Changing a minibinder against cerato-platanin

The target is cerato-platanin from Polyporaceae: MPIHTVSRVLLAAGFTATALSAASQAGFAGGGHGPVVISRNISVSYDPVYDNGATPLSKVACSGGSNGLMAKGYTDFASIPTFPYIGSADIVEGYNSTRCGECWELKYEAPTVKDVIYLIVVDAAEKGWTISTPAMNDLTYGEGEELGRVNAVARLMPQSYCGM

The starting minibinder: MTVAELYAKINAREEAAIAKAVREAGPVSKKPEKEVRRKARRAFILSEEYKEYKRQFAEILREQYERNQ

Co-folded model of the target and the binder:
């Protein structure tokens, strides 16, 4: 029984040093190999705390450590290339997370209009994602402020989409 | 031009569109000002002008990535 054919399946995704190569060599949703675009259904809300470009990165989880944004030379929210398109994500488990600085596409599923935004995750969250007010307005054509929270599809993107 | 600079321009244009809509509604409008502002913001976000700004965002980000390689 040729049970080890699958053993040549490439390595699973490790985010940091191998995030891109792991996506190209590691397993995917359902196991396997090759690059995989990770897609998730998420809940998105907004918080004006992410609107202020002068906020130092030391105030968020993706601050220090080898995986943090300060190690990459960023200092405050305005220094992030996609600002004000930044936020917290529940895939970031805390300080020094390997998910810090990931570029994500968010897509709001509206019946008559669709919009996507690209953002950099800078902070941890326990449940759901929280983004800046301008990002929420762009994502939802201004409806999100009144709704408070919407459902969206988040898709991991190459960092080039976010200028990083 | 940076994304922050483009965003500042877009925000100024959005605020101008909202202010214009509020002025045109006038003080005796039957609609609450909040609703006038929300509709104006939505119309601006759906406009061809705004779509062009989003394309410019993408261009600026791509160029920044290439410069930082």
């Amino acid at each position: 029984m040729p049970i080890h054919t699958v053993s040549r399946v490439l390595l699973a995704a490790g985010f940091t040093a191998t995030a891109l190569s792991a996506a190209s060599q590691a397993g995917f949703a359902g196991g396997g190999h090759g690059p995989v675009v990770i897609s998730r259904n998420i809940s998105v809300s907004y918080d004006p705390v992410y609107d202020n470009g002068a906020t130092p990165l030391s105030k968020v989880a993706c601050s220090g450590g080898s995986n943090g944004l300060m190690a990459k030379g960023y200092t405050d929210f305005a220094s992030i290339p996609t600002f004000p398109y930044i936020g917290s994500a529940d895939i970031v488990e805390g300080y020094n997370s390997t998910r810090c600085g990931e570029c994500w596409e968010l897509k709001y599923e509206a019946p008559t209009v669709k919009d996507v935004i690209y953002l950099i995750v800078v902070d941890a969250a326990e449940k759901g994602w929280t983004i800046s007010t301008p990002a929420m307005n762009d994502l939802t054509y201004g409806e999100g402020e009144e709704l408070g929270r919407v459902n969206a599809v988040a898709r991991l993107m190459p960092q080039s989409y976010c200028g990083m | 031009m940076t994304v922050a600079e483009l965003y500042a321009k877009i925000n100024a244009r959005e605020e101008a569109a909202i202010a214009k809509a509020v002025r045109e509604a006038g003080p005796v409008s039957k609609k609450p000002e909040k609703e006038v502002r929300r509709k104006a913001r939505r119309a601006f976000i759906l406009s061809e002008e705004y779509k062009e700004y989003k394309r410019q965002f993408a261009e600026i980000l791509r160029e920044q990535y290439e410069r930082n390689q």

All structures and effects described here are unverified predictions from a structural model, not measurements.

Round 1. In the binder's helix 3, R62 has no steady target contact, while Y65 rests on the target's S160, G163 and M164. Would the R62→K, Y65→F variant bind less well than the starting design, our first baseline? Prediction: No, about as well, so neither change is kept. K62 stays free, and F65 adds the target's Q159 to the same contacts, suggesting that the tyrosine hydroxyl is dispensable.

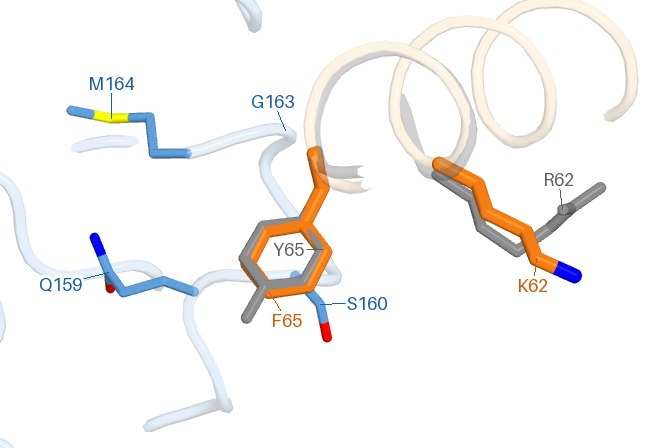
R62→K and Y65→F near the target's Q159, S160, G163 and M164, with old side chains gray, new ones orange and target residues blue. Each close-up shows one of several predicted models, with close polar atoms joined by dashes; the text goes by what most predictions agree on, which may be fewer bonds.

Round 2. The binder's L61, in helix 3, nestles against the target's P81, T82, C162 and G163. Does L61→R, together with Y65→F, compromise binding relative to the baseline? Prediction: Yes, it compromises it. R61 hydrogen-bonds to the backbone of the target's Y161 but gives up P81 and G163. Since Y65→F was tolerated before, the likelier cause is a long, charged side chain in a site suited to leucine.

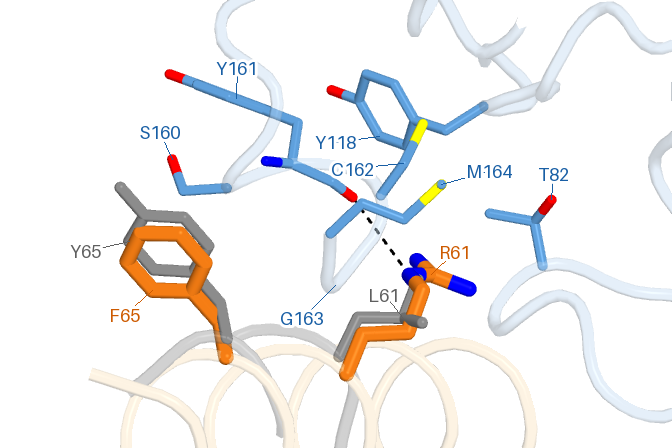
L61→R and Y65→F beside the target's T82 and S160 through M164.

Round 3. The binder's Y50, in helix 3, leans on and hydrogen-bonds to the target's D138, while L61 fills the site by P81. What is the verdict on Y50→H with L61→F: a help, a hindrance or neither? Prediction: A large hindrance, with no reliable placement on the target. Histidine may fall short of D138, or phenylalanine may crowd its site.

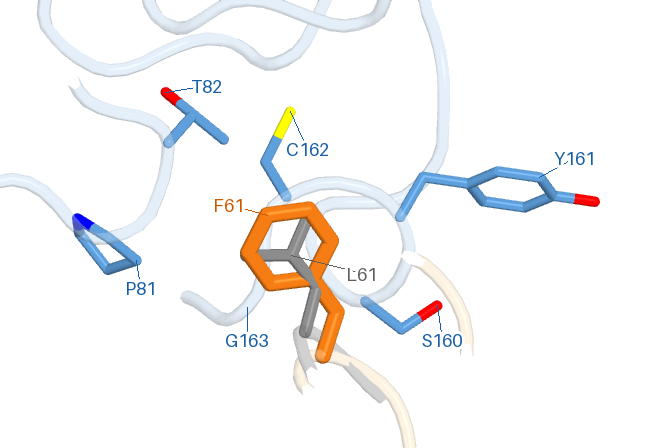
L61→F near the target's P81, T82 and C162, overlaid on the earlier pose.

Round 4. The binder's Y7, in helix 1, lies against the target's P84. Hypothetically, would Y7→F make binding worse or better? Prediction: Better, and this becomes the baseline. F7 touches both P84 and P134 of the target, whose nonpolar rings plausibly favor a ring without a hydroxyl. Elsewhere, the binder's Y53 gains a hydrogen bond to the target's Y85.

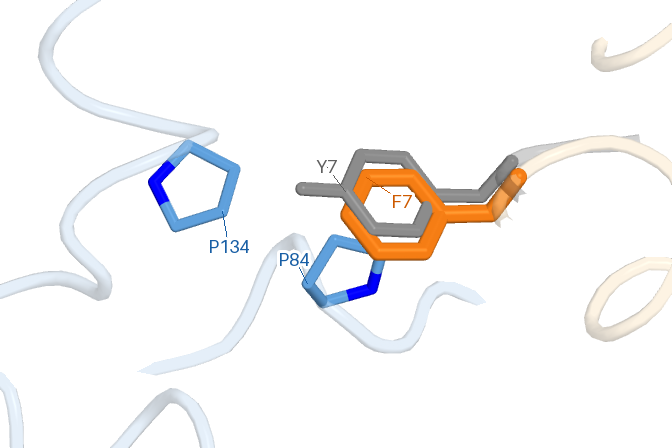
Y7→F with the target's P84 and P134.

Round 5. The binder's F7 touches the two target prolines, and its R41, in helix 2, contacts the target's N137 and forms a salt bridge with E145. Would binding be better or worse after F7→M and R41→V? Prediction: Far worse, with no dependable pose. An aromatic ring and a charge pair vanish together, and either loss could be responsible.

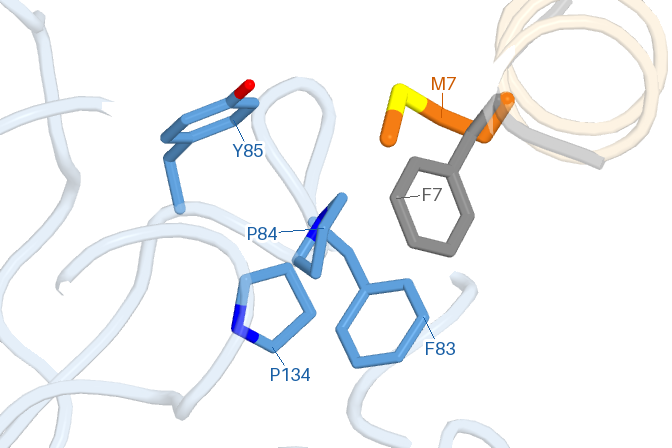
F7→M near the target's P84 and P134, overlaid on the earlier pose.

Round 6. The binder's L61 and Y65 together cover the target's P81, T82, S160 and C162 through M164. Would the L61→Y, Y65→H variant bind less well than the baseline? Prediction: Yes, much less well, and its position is uncertain. Crowding by a ring at 61 is plausible, though this pair cannot separate the two effects.

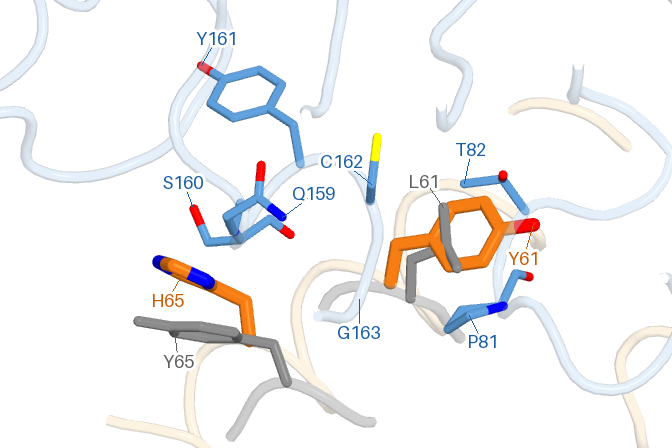
L61→Y and Y65→H near the target's P81, S160 and G163, overlaid on the earlier pose.

Round 7. The binder's R38, in helix 2, forms salt bridges with the target's E143 and E146, while F7 covers P84 and P134. Does F7→L with R38→Q compromise binding? Prediction: Yes, severely. The binder shifts, L7 retains only P84, and Q38 merely grazes the acidic patch. Lost charge pairing and thinner proline packing may both contribute.

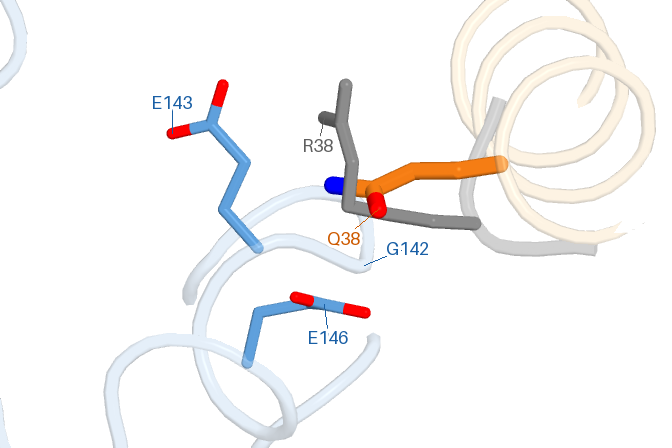
R38→Q with the target's G142, E143 and E146.

Round 8. The binder's L46, in helix 2, rests on the target's Y141, and F7 on the prolines. Is F7→Y with L46→E a help, a hindrance or neither? Prediction: A major hindrance. Y7 still touches both prolines, but E46 leaves Y141 for the target's V113. Undoing round 4 probably explains part of the loss, and putting a charge on a hydrophobic surface may explain the rest.

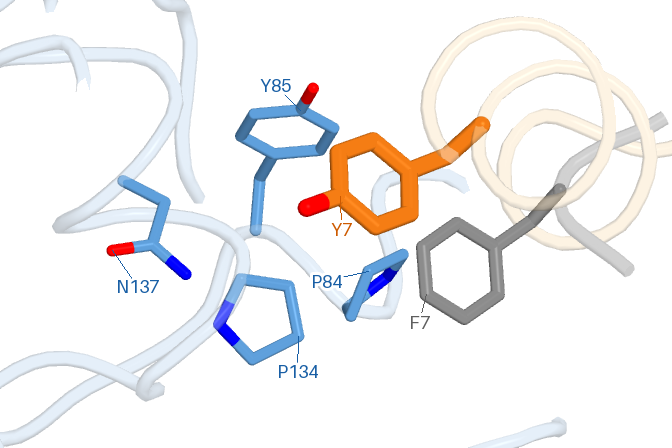
F7→Y with the target's P84, Y85 and P134.

Round 9. The binder's L61 sits among the target's P81, T82, C162 and G163. Would L61→Y alone make binding worse or better? Prediction: Much worse, with no trustworthy pose. This change suffices to explain round 6, and suggests that the site has little room for an aromatic ring.

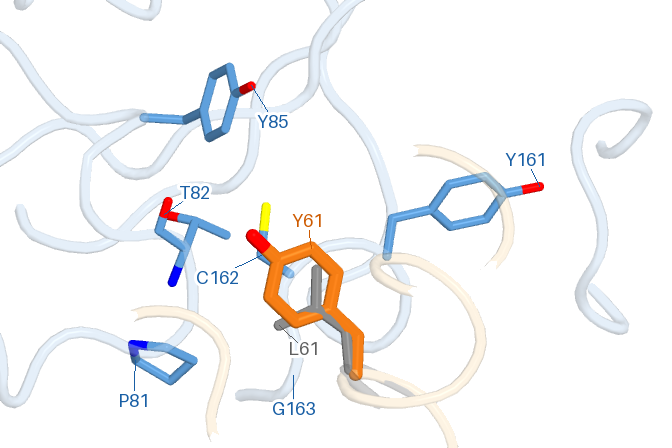
L61→Y near the target's P81, T82, C162 and G163, overlaid on the earlier pose.

Round 10. The binder's A12, in helix 1, makes no lasting target contact, and its E35, in helix 2, lies near the target's similarly charged E146. Would binding be better or worse after A12→P and E35→D? Prediction: Better, and both enter the baseline. P12 makes no steady contact and D35 remains near E146, while the binder's R42 gains a hydrogen bond to the backbone of the target's T112. The shorter acid might ease repulsion, but the contacts do not settle which change helps.

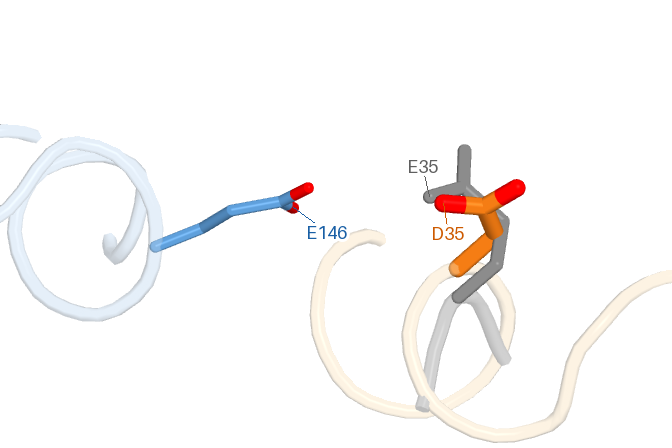
E35→D with the target's E146.

Round 11. The binder's L46 touches the target's Y141, and Y65 touches S160, G163 and M164. Would the L46→A, Y65→H variant bind less well than the baseline? Prediction: Yes, far less well. A46 hardly reaches Y141 and H65 keeps only S160, so reduced packing at either site could be the cause.

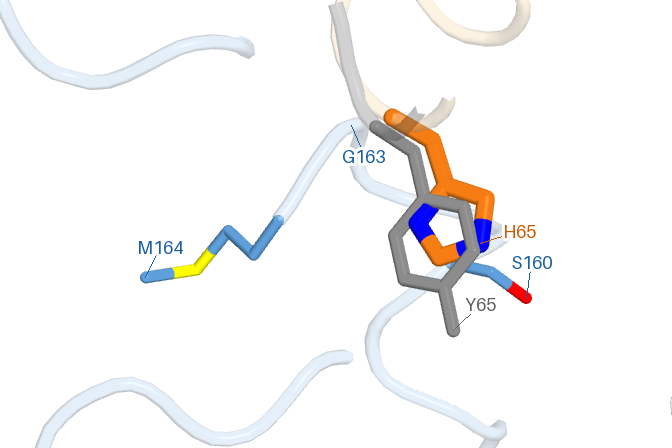
Y65→H with the target's S160, G163 and M164.

Round 12. The binder's Y65 lies across the target's S160, G163 and M164. Does Y65→H by itself compromise binding? Prediction: No, it roughly matches the baseline, which stays unchanged. H65 touches S160 and G163 and hydrogen-bonds to the M164 backbone. This position seems to accept various rings, which points to L46→A as the main problem in round 11.

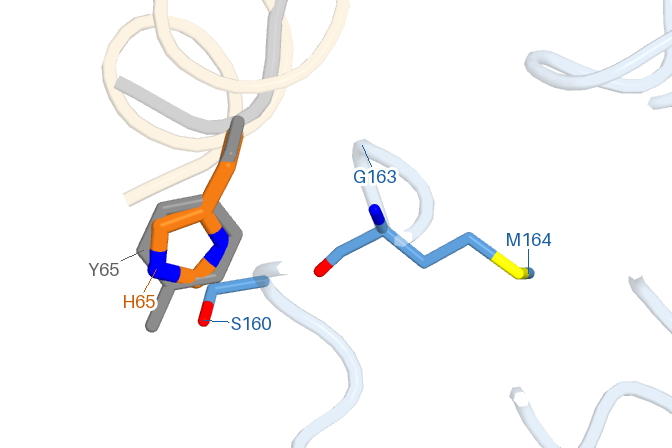
Y65→H alone, with the target's S160, G163 and M164.

Round 13. In helix 3, the binder's F57 contacts the target's Y85, and Y65 covers the stretch around G163. Is F57→Y with Y65→E a help, a hindrance or neither? Prediction: A serious hindrance. Y57 keeps Y85 and adds a hydrogen bond to the backbone of the target's Y118, but E65 trades its former partners for Y161. Losing the ring at 65 may be costly, though neither change is isolated.

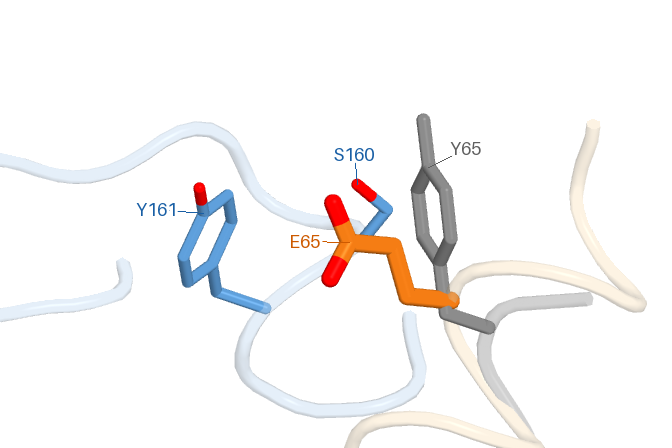
Y65→E with the target's S160 and Y161, the old binder overlaid on the new pose.

Round 14. The binder's I45, in helix 2, packs against the target's N137 and Y141. Hypothetically, would I45→T make binding worse or better? Prediction: Far worse. T45 retains only Y141, and the binder's R42 loses its contacts with the target's T112 and Y141. A smaller, more polar side chain apparently cannot sustain this cluster.

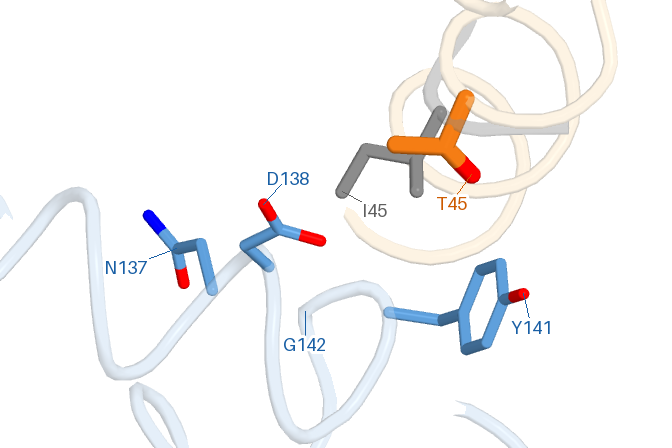
I45→T with the target's N137, D138, Y141 and G142.

Round 15. The binder's L46 meets the target's Y141, and Y50 hydrogen-bonds to D138. Would binding be better or worse after L46→A and Y50→F? Prediction: Much worse, without a credible pose. Phenylalanine cannot make that hydrogen bond, but L46→A is already suspect, so the hydroxyl's value remains uncertain.

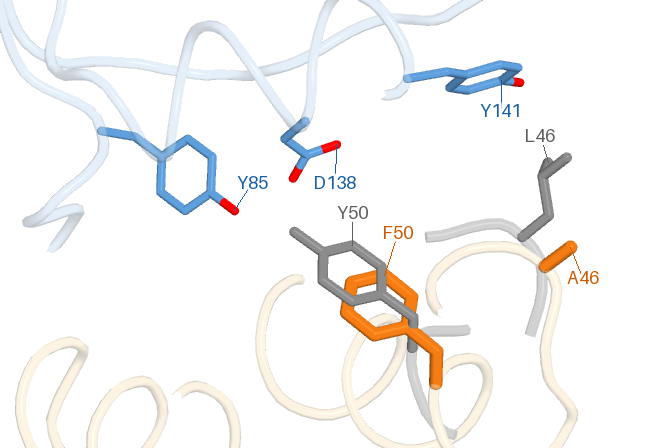
L46→A and Y50→F near the target's Y85, D138 and Y141, overlaid on the earlier pose.

Round 16. The binder's R41 touches the target's N137 and G142 and pairs with E145, while L61 occupies the site by P81. Would the R41→E, L61→I variant bind less well than the baseline? Prediction: Yes, far less well, with no clear placement. Glutamate would likely repel E145, and isoleucine's branching may fit the leucine site poorly.

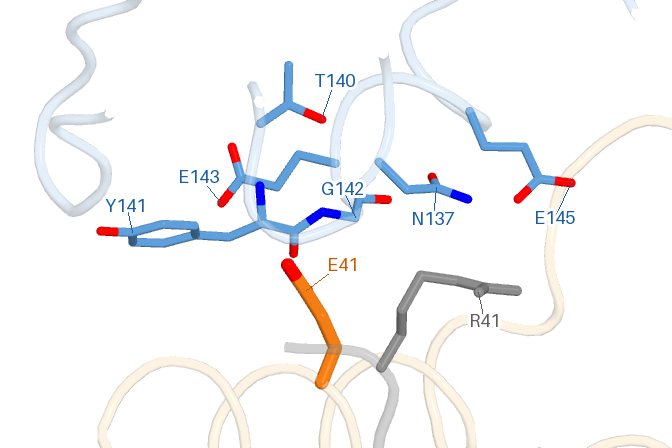
R41→E near the target's N137, E143 and E145, overlaid on the earlier pose.

Round 17. The binder's P32, in helix 2, has no steady target contact, and F57 rests on the target's Y85. Does P32→D with F57→Q compromise binding? Prediction: No, it is an improvement, and both are kept. D32 stays free, and Q57 still touches Y85, so a ring seems unnecessary there. The binder's A4 and K54 gain hydrogen bonds to the backbones of the target's F83 and V116, respectively. These may help, but neither change can be credited alone.

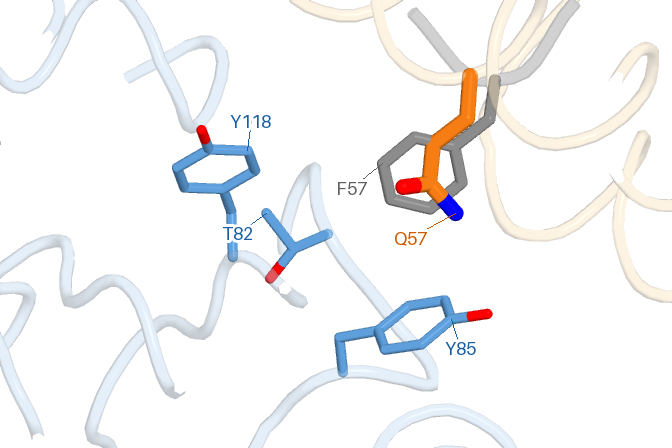
F57→Q with the target's T82, Y85 and Y118.

The best design carries Y7→F, A12→P, P32→D, E35→D and F57→Q, and is predicted to bind far better than the starting one: MTVAELFAKINPREEAAIAKAVREAGPVSKKDEKDVRRKARRAFILSEEYKEYKRQQAEILREQYERNQ

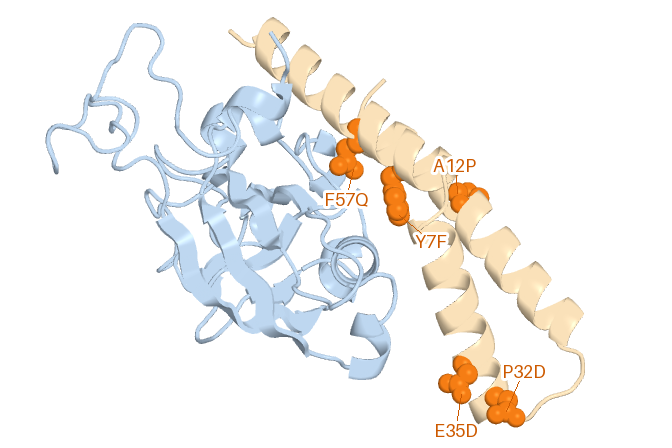
The final complex, with the target pale blue, the binder pale orange and the side chains that differ from the start as orange spheres.

What does this target want from a binder? The predictions favor phenylalanine at binder position 7 against the target's P84 and P134, sizeable hydrophobic side chains at 45 and 46 against Y141, and leucine at 61 between P81 and C162. They also favor keeping the binder's R38 and R41 opposite the target's E143, E145 and E146, and its Y50 on D138, although these were only changed alongside other residues. Binder position 65 accepts tyrosine, phenylalanine or histidine, and 57 can be glutamine.

The predictions argue against aromatic or charged residues at 61, smaller or more polar ones at 45 and 46, and, less certainly, an acid at 65 or the loss of positive charge facing the target's glutamates.